# Side-chain preferences of a minibinder against an Idiomarina nucleotidyltransferase

The surface covered by the binder centres on one helix of a nucleotidyltransferase from an unclassified Idiomarina. This helix presents leucine, isoleucine and phenylalanine side chains, with polar and charged residues around them. The binder, a 63-residue miniprotein, meets it mainly through its second and third helices. All structures and binding outcomes described here come from computation, not experiment.

Target sequence: MADLTKLLSKHREEIQQIVEKYNAKNVRVFGSVASITDVEGSDIDLLVETTPETTLFDIGAIKFELSEVLGVEVDVLTPNSLPLSFKKQVERAACSI

Starting binder: MKEELTKEEALKALRELAKEYGLEDNIDELEKELERFFSTTKEPTVGKGMIKEFAKIAVKRLK

Structure prediction before any mutation:
């Protein structure tokens, strides 16, 4: 498995710029917890905070552009997309990029 | 190869995906989001892959 921490650190500024471009903020990665959530076999799972301006198109655009930049499959989650039973666990485990 | 879609082509592609994915009840809302993208970014086109990801996200959140 690729060293995902190194990949994210290498592209940190570009990841932040893409997330902000699409009206979201506060991007984080979550580790072993992310591998057991509802994520569909992605290589990297990111949690982003939404704003009132964030649309579903924005979420899809973030996912698409980050997957291209990082060269791996990325899934983008928001707090509202998490199962309630996992919400606190994921928020505790998520690390800022 | 038609990998970039104009606004009209993107709306048509979105409608076809919405029918395929069972999103007909949400299509007006989805079209508004796509139209907002074109108006705020001033891009003349959007990637076909981005429309597909938009539809996939819509399925996850609205279904």

Each variant is made from the current lead, initially the starting binder, and its mutations are carried forward only where stated. All mutations are in the binder.

## The target's central helix

The first variant combines G49W, F54L and K60S. Binder G49 grazes target F64, binder F54 rests on target L56 and F57, and binder K60 forms salt bridges with target E40 and D75. The change is predicted to hurt binding severely. No reliable bound arrangement emerges. Tryptophan may crowd the target helix, or the other mutations may remove useful contacts, but these effects cannot be separated.

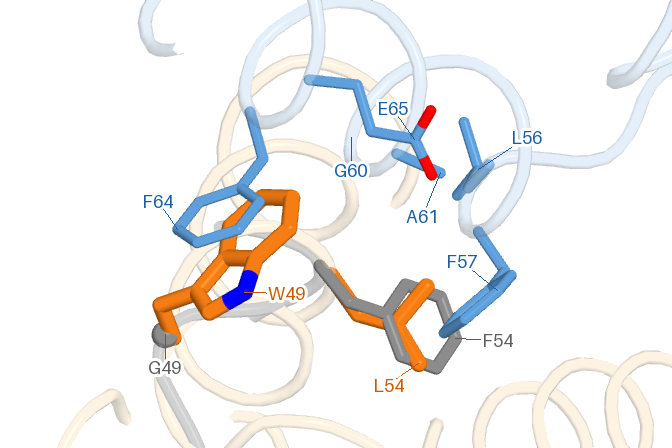
F54L and G49W, overlaid on the earlier pose near target L56, F57 and F64, with old side chains gray, new ones orange and target residues blue. Each close-up shows one of several predicted models, with close polar atoms joined by dashes; the text follows the consensus of the predictions, so the two can differ.

E53V replaces a glutamate that lies against target G60, K63 and F64 and pairs with the charge of K63. In silico, it looks like a large downgrade. The binder can no longer be placed with confidence, plausibly because valine has neither the charge nor the reach for that salt bridge.

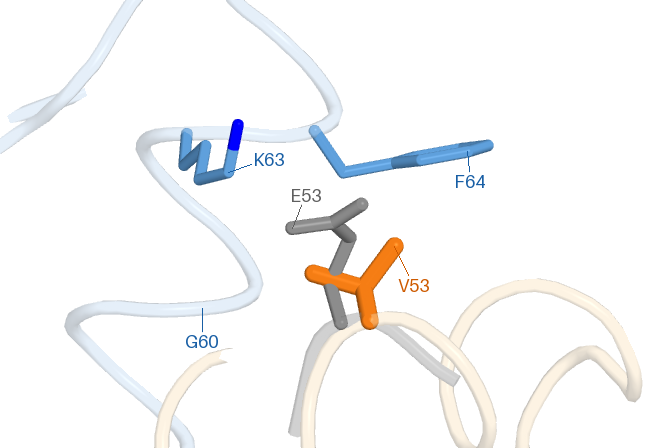
E53V beside target G60, K63 and F64.

E33K alters a glutamate that contacts target T55 and L56 and hydrogen-bonds to the backbone of L56 and F57. Against the current lead, the variant loses heavily on predicted affinity. Its pose is uncertain. Exposed backbone amides at the start of a helix welcome a carboxylate, so the glutamate probably caps the target helix in a way lysine cannot.

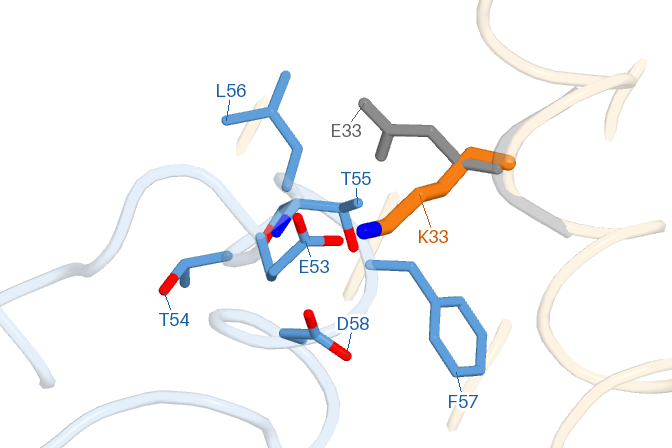
E33K, overlaid on the earlier pose near target T55, L56 and F57.

E53D and F54Y change the binder's partner for target K63 and its ring on target L56 and F57. The variant is predicted to associate less readily than the current lead. Both new residues keep the same neighbours, but the shorter aspartate loses the salt bridge, a likely contributor. Binder E33 also leaves target L56, and binder R36 loses its bridge to target E53.

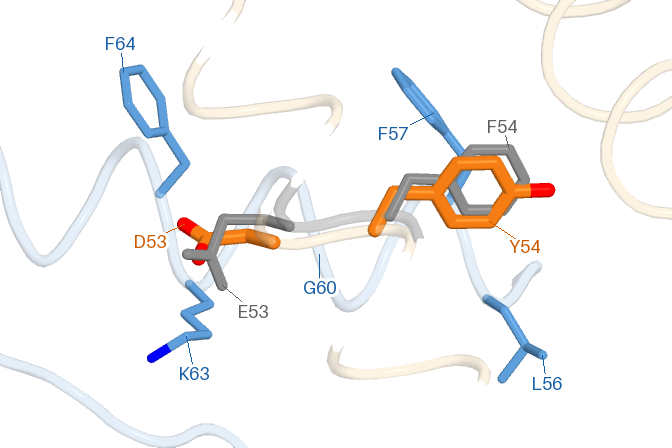
E53D and F54Y with target L56, F57, K63 and F64.

## The flanks of the hydrophobic patch

R36E, I57A and K60R come together. Binder R36 pairs with target E53, binder I57 sits on target L56 and I59, and binder K60 bridges to target E40 and D75. The change is roughly neutral for modelled binding and is not retained. The glutamate makes no lasting contact, alanine reaches only target I59, and binder R61 no longer rests on target S81. The new arginine keeps the target D75 bridge and hydrogen-bonds to the target V76 backbone, perhaps offsetting the losses.

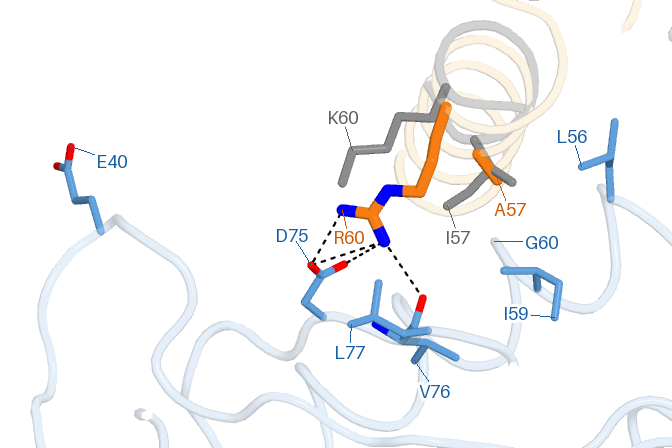
K60R and I57A with target L56, I59, D75 and V76.

L30M and A58M affect a leucine without stable target contact and an alanine that just brushes target L56. Computationally, the pair looks like a downgrade. Binder M58 settles on target L56, while binder E33 and L62 lose their packing there and binder R61 loses target S81. The added bulk may displace existing contacts.

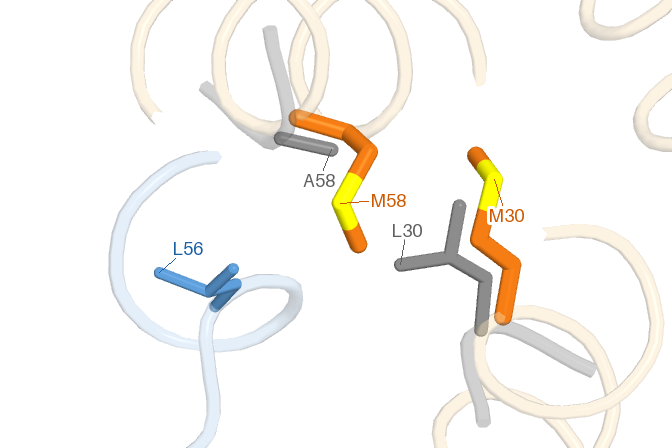
A58M and L30M with target L56.

E33K, E53G and K60R alter the helix-capping glutamate, the partner of target K63 and the lysine bridging to target E40 and D75. The variant loses to the current lead by a wide margin in predicted affinity. No dependable pose remains, consistent with the earlier single replacements of either glutamate, so little can be inferred about the arginine.

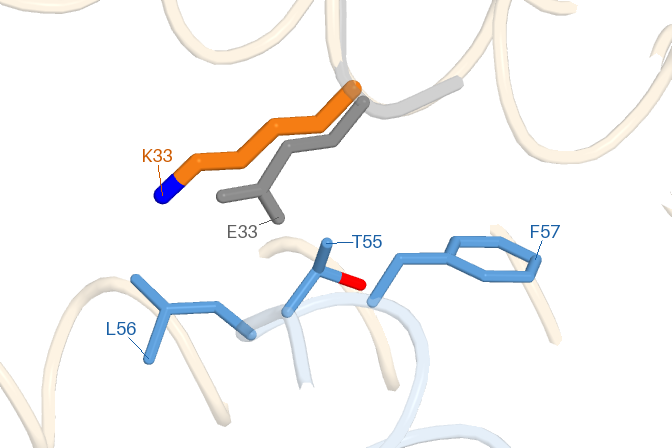
E33K, superimposed on the earlier pose beside target T55, L56 and F57.

V46R changes a loop valine that skims target F57, and R61Q an arginine that contacts target L56 and S81 and hydrogen-bonds to T78. The variant is expected to associate less readily than the current lead. Its placement is too uncertain for contacts to explain the loss.

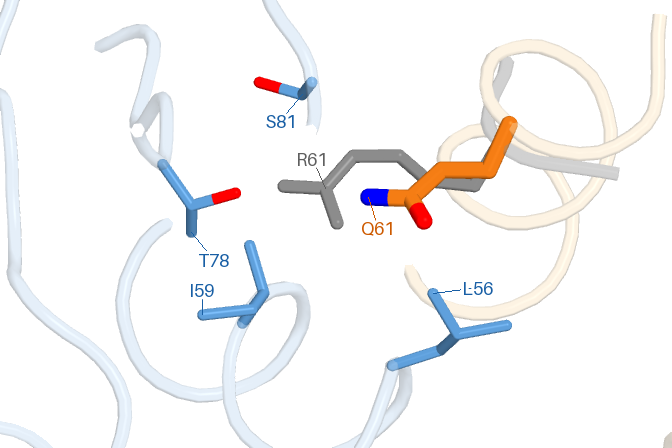
R61Q near target L56, T78 and S81.

## Around target L56 and F57

F37H and F54H replace two binder rings, the former on target F57 and the latter on both L56 and F57. The change is predicted to help binding, and this variant becomes the current lead. The histidines keep the same partners, and binder E43 gains a salt bridge to target K21. Smaller, more polar rings may suit a partly exposed patch, although neither mutation is tested alone.

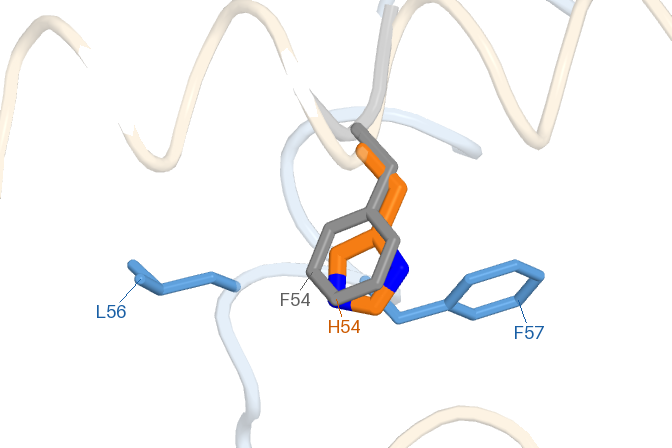
F54H against target L56 and F57.

E33D, R36K and L62I modify the helix cap, an arginine now resting on target E53, and a leucine on target L56. Modelled together, they look like a downgrade. Lysine gains a salt bridge and backbone hydrogen bond with target E53, but aspartate loses the target F57 hydrogen bond and L56 packing, and isoleucine makes no stable contact. The losses around target L56 probably outweigh the gain.

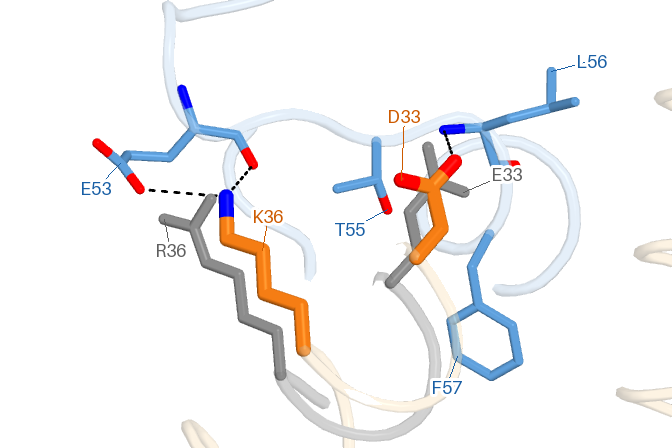
E33D and R36K with target E53, T55, L56 and F57.

H37F and H54F restore the original rings over target F57, while R61E reverses the charge of a residue on target L56 and S81. Against the current lead, the variant loses on computed affinity. The rings keep their partners, binder E61 touches only target L56, and the bridge to target K21 disappears. Removing the histidines could account for this without any penalty from R61E.

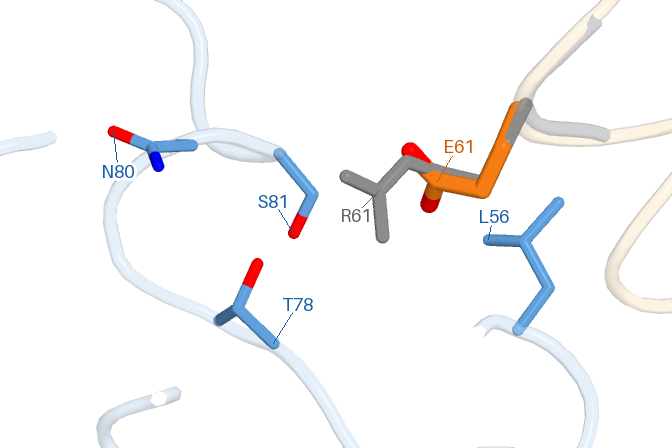
R61E near target L56, T78, N80 and S81.

E29R changes a glutamate with no persistent target contact, and R36L the arginine lying on target E53. The variant is predicted to associate less readily than the current lead. Binder R29 reaches target L56, while the leucine only grazes target T55. Leucine may suit this polar loop poorly, although an earlier variant loses the same arginine at no net cost.

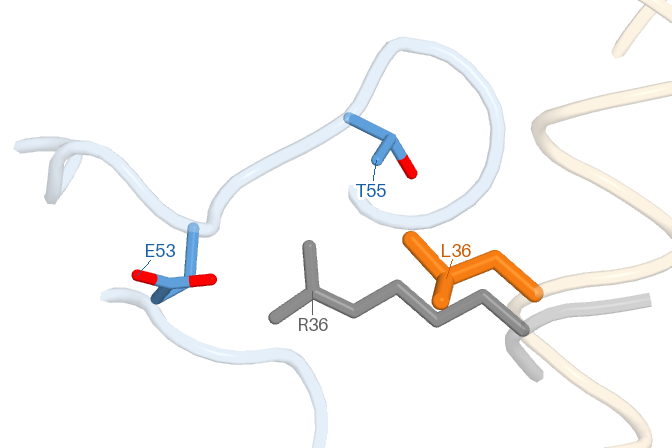
R36L beside target E53 and T55.

A58K, R61L and L62F alter residues around target L56: the alanine touches it lightly, the other two lie against it, and the arginine also meets target S81. The change is predicted to hurt binding greatly. No trustworthy pose results. Added charge and bulk may overcrowd this corner, but no single mutation can be blamed.

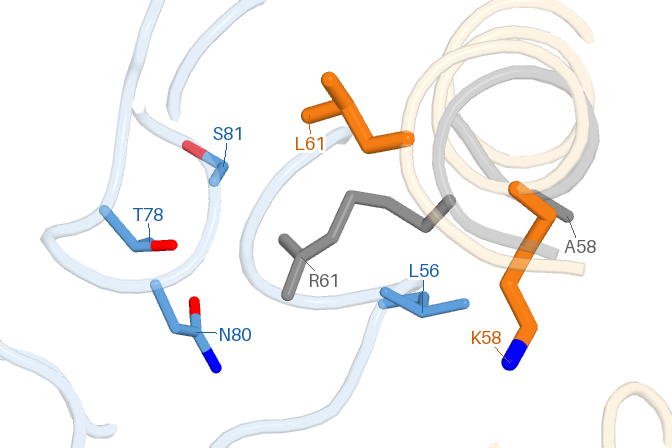
R61L and A58K, overlaid on the earlier pose near target L56 and S81.

## Polar contacts on the helix and its rim

E53D alone shortens the binder glutamate that pairs with target K63 and lies on G60 and F64. In silico, it looks like a major downgrade. The binding mode becomes uncertain. Since charge is preserved, reach is the likely problem, matching the salt bridge lost in the earlier aspartate variant.

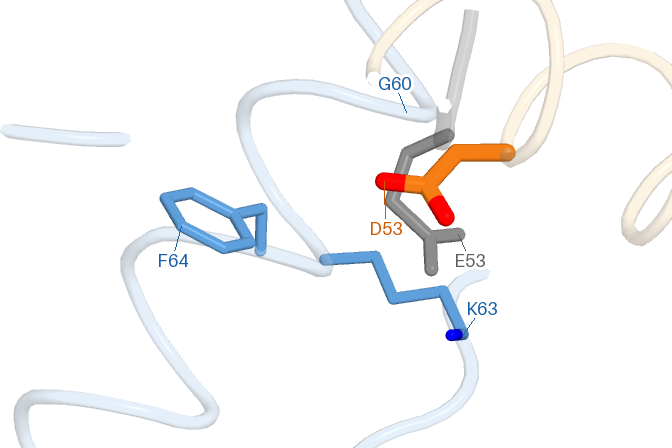
E53D beside target G60, K63 and F64.

E33I, L34A and I57L change the helix cap, a leucine on target F57, and an isoleucine on target L56 and I59. The variant falls far behind the current lead in predicted affinity. It has no well-defined pose. Isoleucine's side chain cannot accept the capping hydrogen bonds, and altered hydrophobic packing may add to the loss.

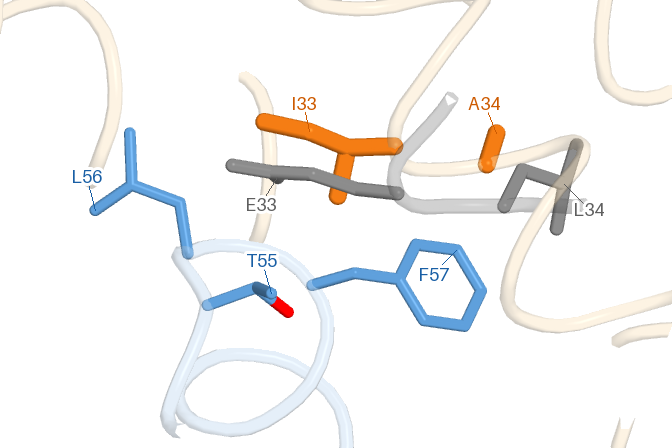
E33I and L34A with target T55, L56 and F57.

T40R and A55I change residues without stable target contacts, and R61E replaces the arginine on target L56 and S81. The variant is predicted to associate more readily than the current lead and takes its place. Binder R40 forms salt bridges with target E53 and D58 and hydrogen-bonds to the target E53 backbone. Binder I55 makes no lasting contact, and binder E61 retains only target L56. The new arginine is the likeliest source of the gain, though it is not isolated.

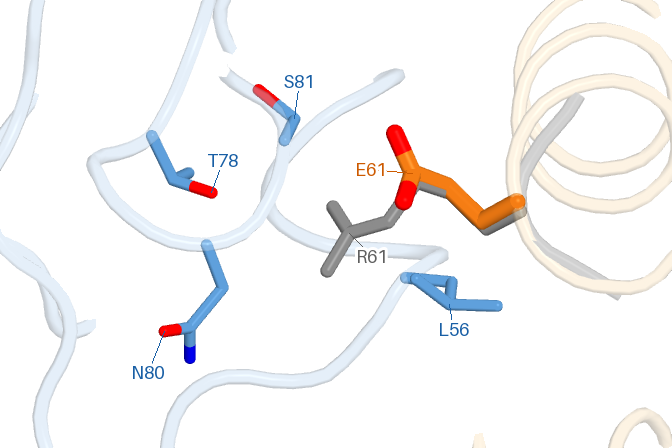
R61E with target L56, T78, N80 and S81.

K60R replaces a lysine that, in the current lead, only brushes target L77. The change is predicted to help binding and is retained. Arginine lies against target L77 and hydrogen-bonds to the target V76 backbone, probably through its longer reach and additional donors. Binder E61 gains a hydrogen bond to target S81, while the bridge to target K21 is lost.

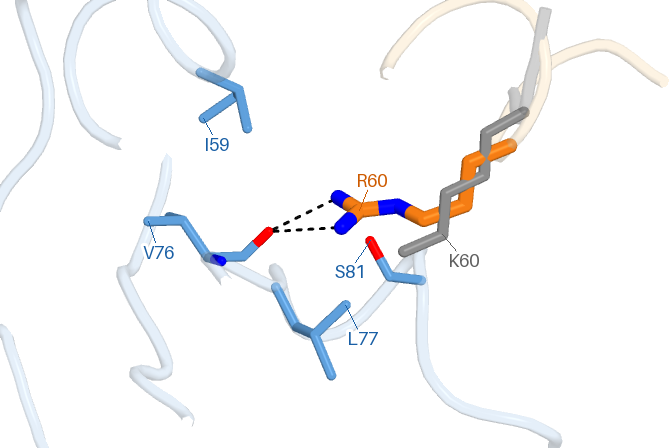
K60R with target I59, V76, L77 and S81.

## The interface as a whole

The best design carries F37H, T40R, F54H, A55I, K60R and R61E. It is predicted to bind far better than the starting binder, with a confidently modelled interface.

Final binder: MKEELTKEEALKALRELAKEYGLEDNIDELEKELERHFSRTKEPTVGKGMIKEHIKIAVRELK

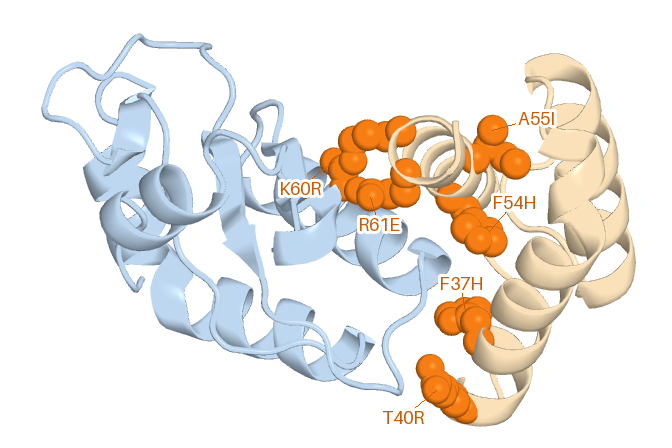
The final complex, with the target pale blue, the binder pale orange and side chains that differ from the start as orange spheres.

The predictions favor glutamate at binder positions 33 and 53, one capping the target helix and the other reaching target K63. Every variant that replaces either fares worse, even with aspartate. The target's hydrophobic face, including L56, F57 and F64, is covered by binder L34, V46, M50, I57 and L62, with the histidine pair at 37 and 54 preferred to phenylalanines.

At the rim, the predictions favor arginine at binder position 60, facing the target V76 backbone, and probably at 40, facing target E53 and D58. Binder position 61 accommodates either arginine or glutamate in a suitable background. The changes to avoid are shortening, neutralizing or reversing the two anchoring glutamates and, less certainly, adding bulk at binder position 58 beside target L56.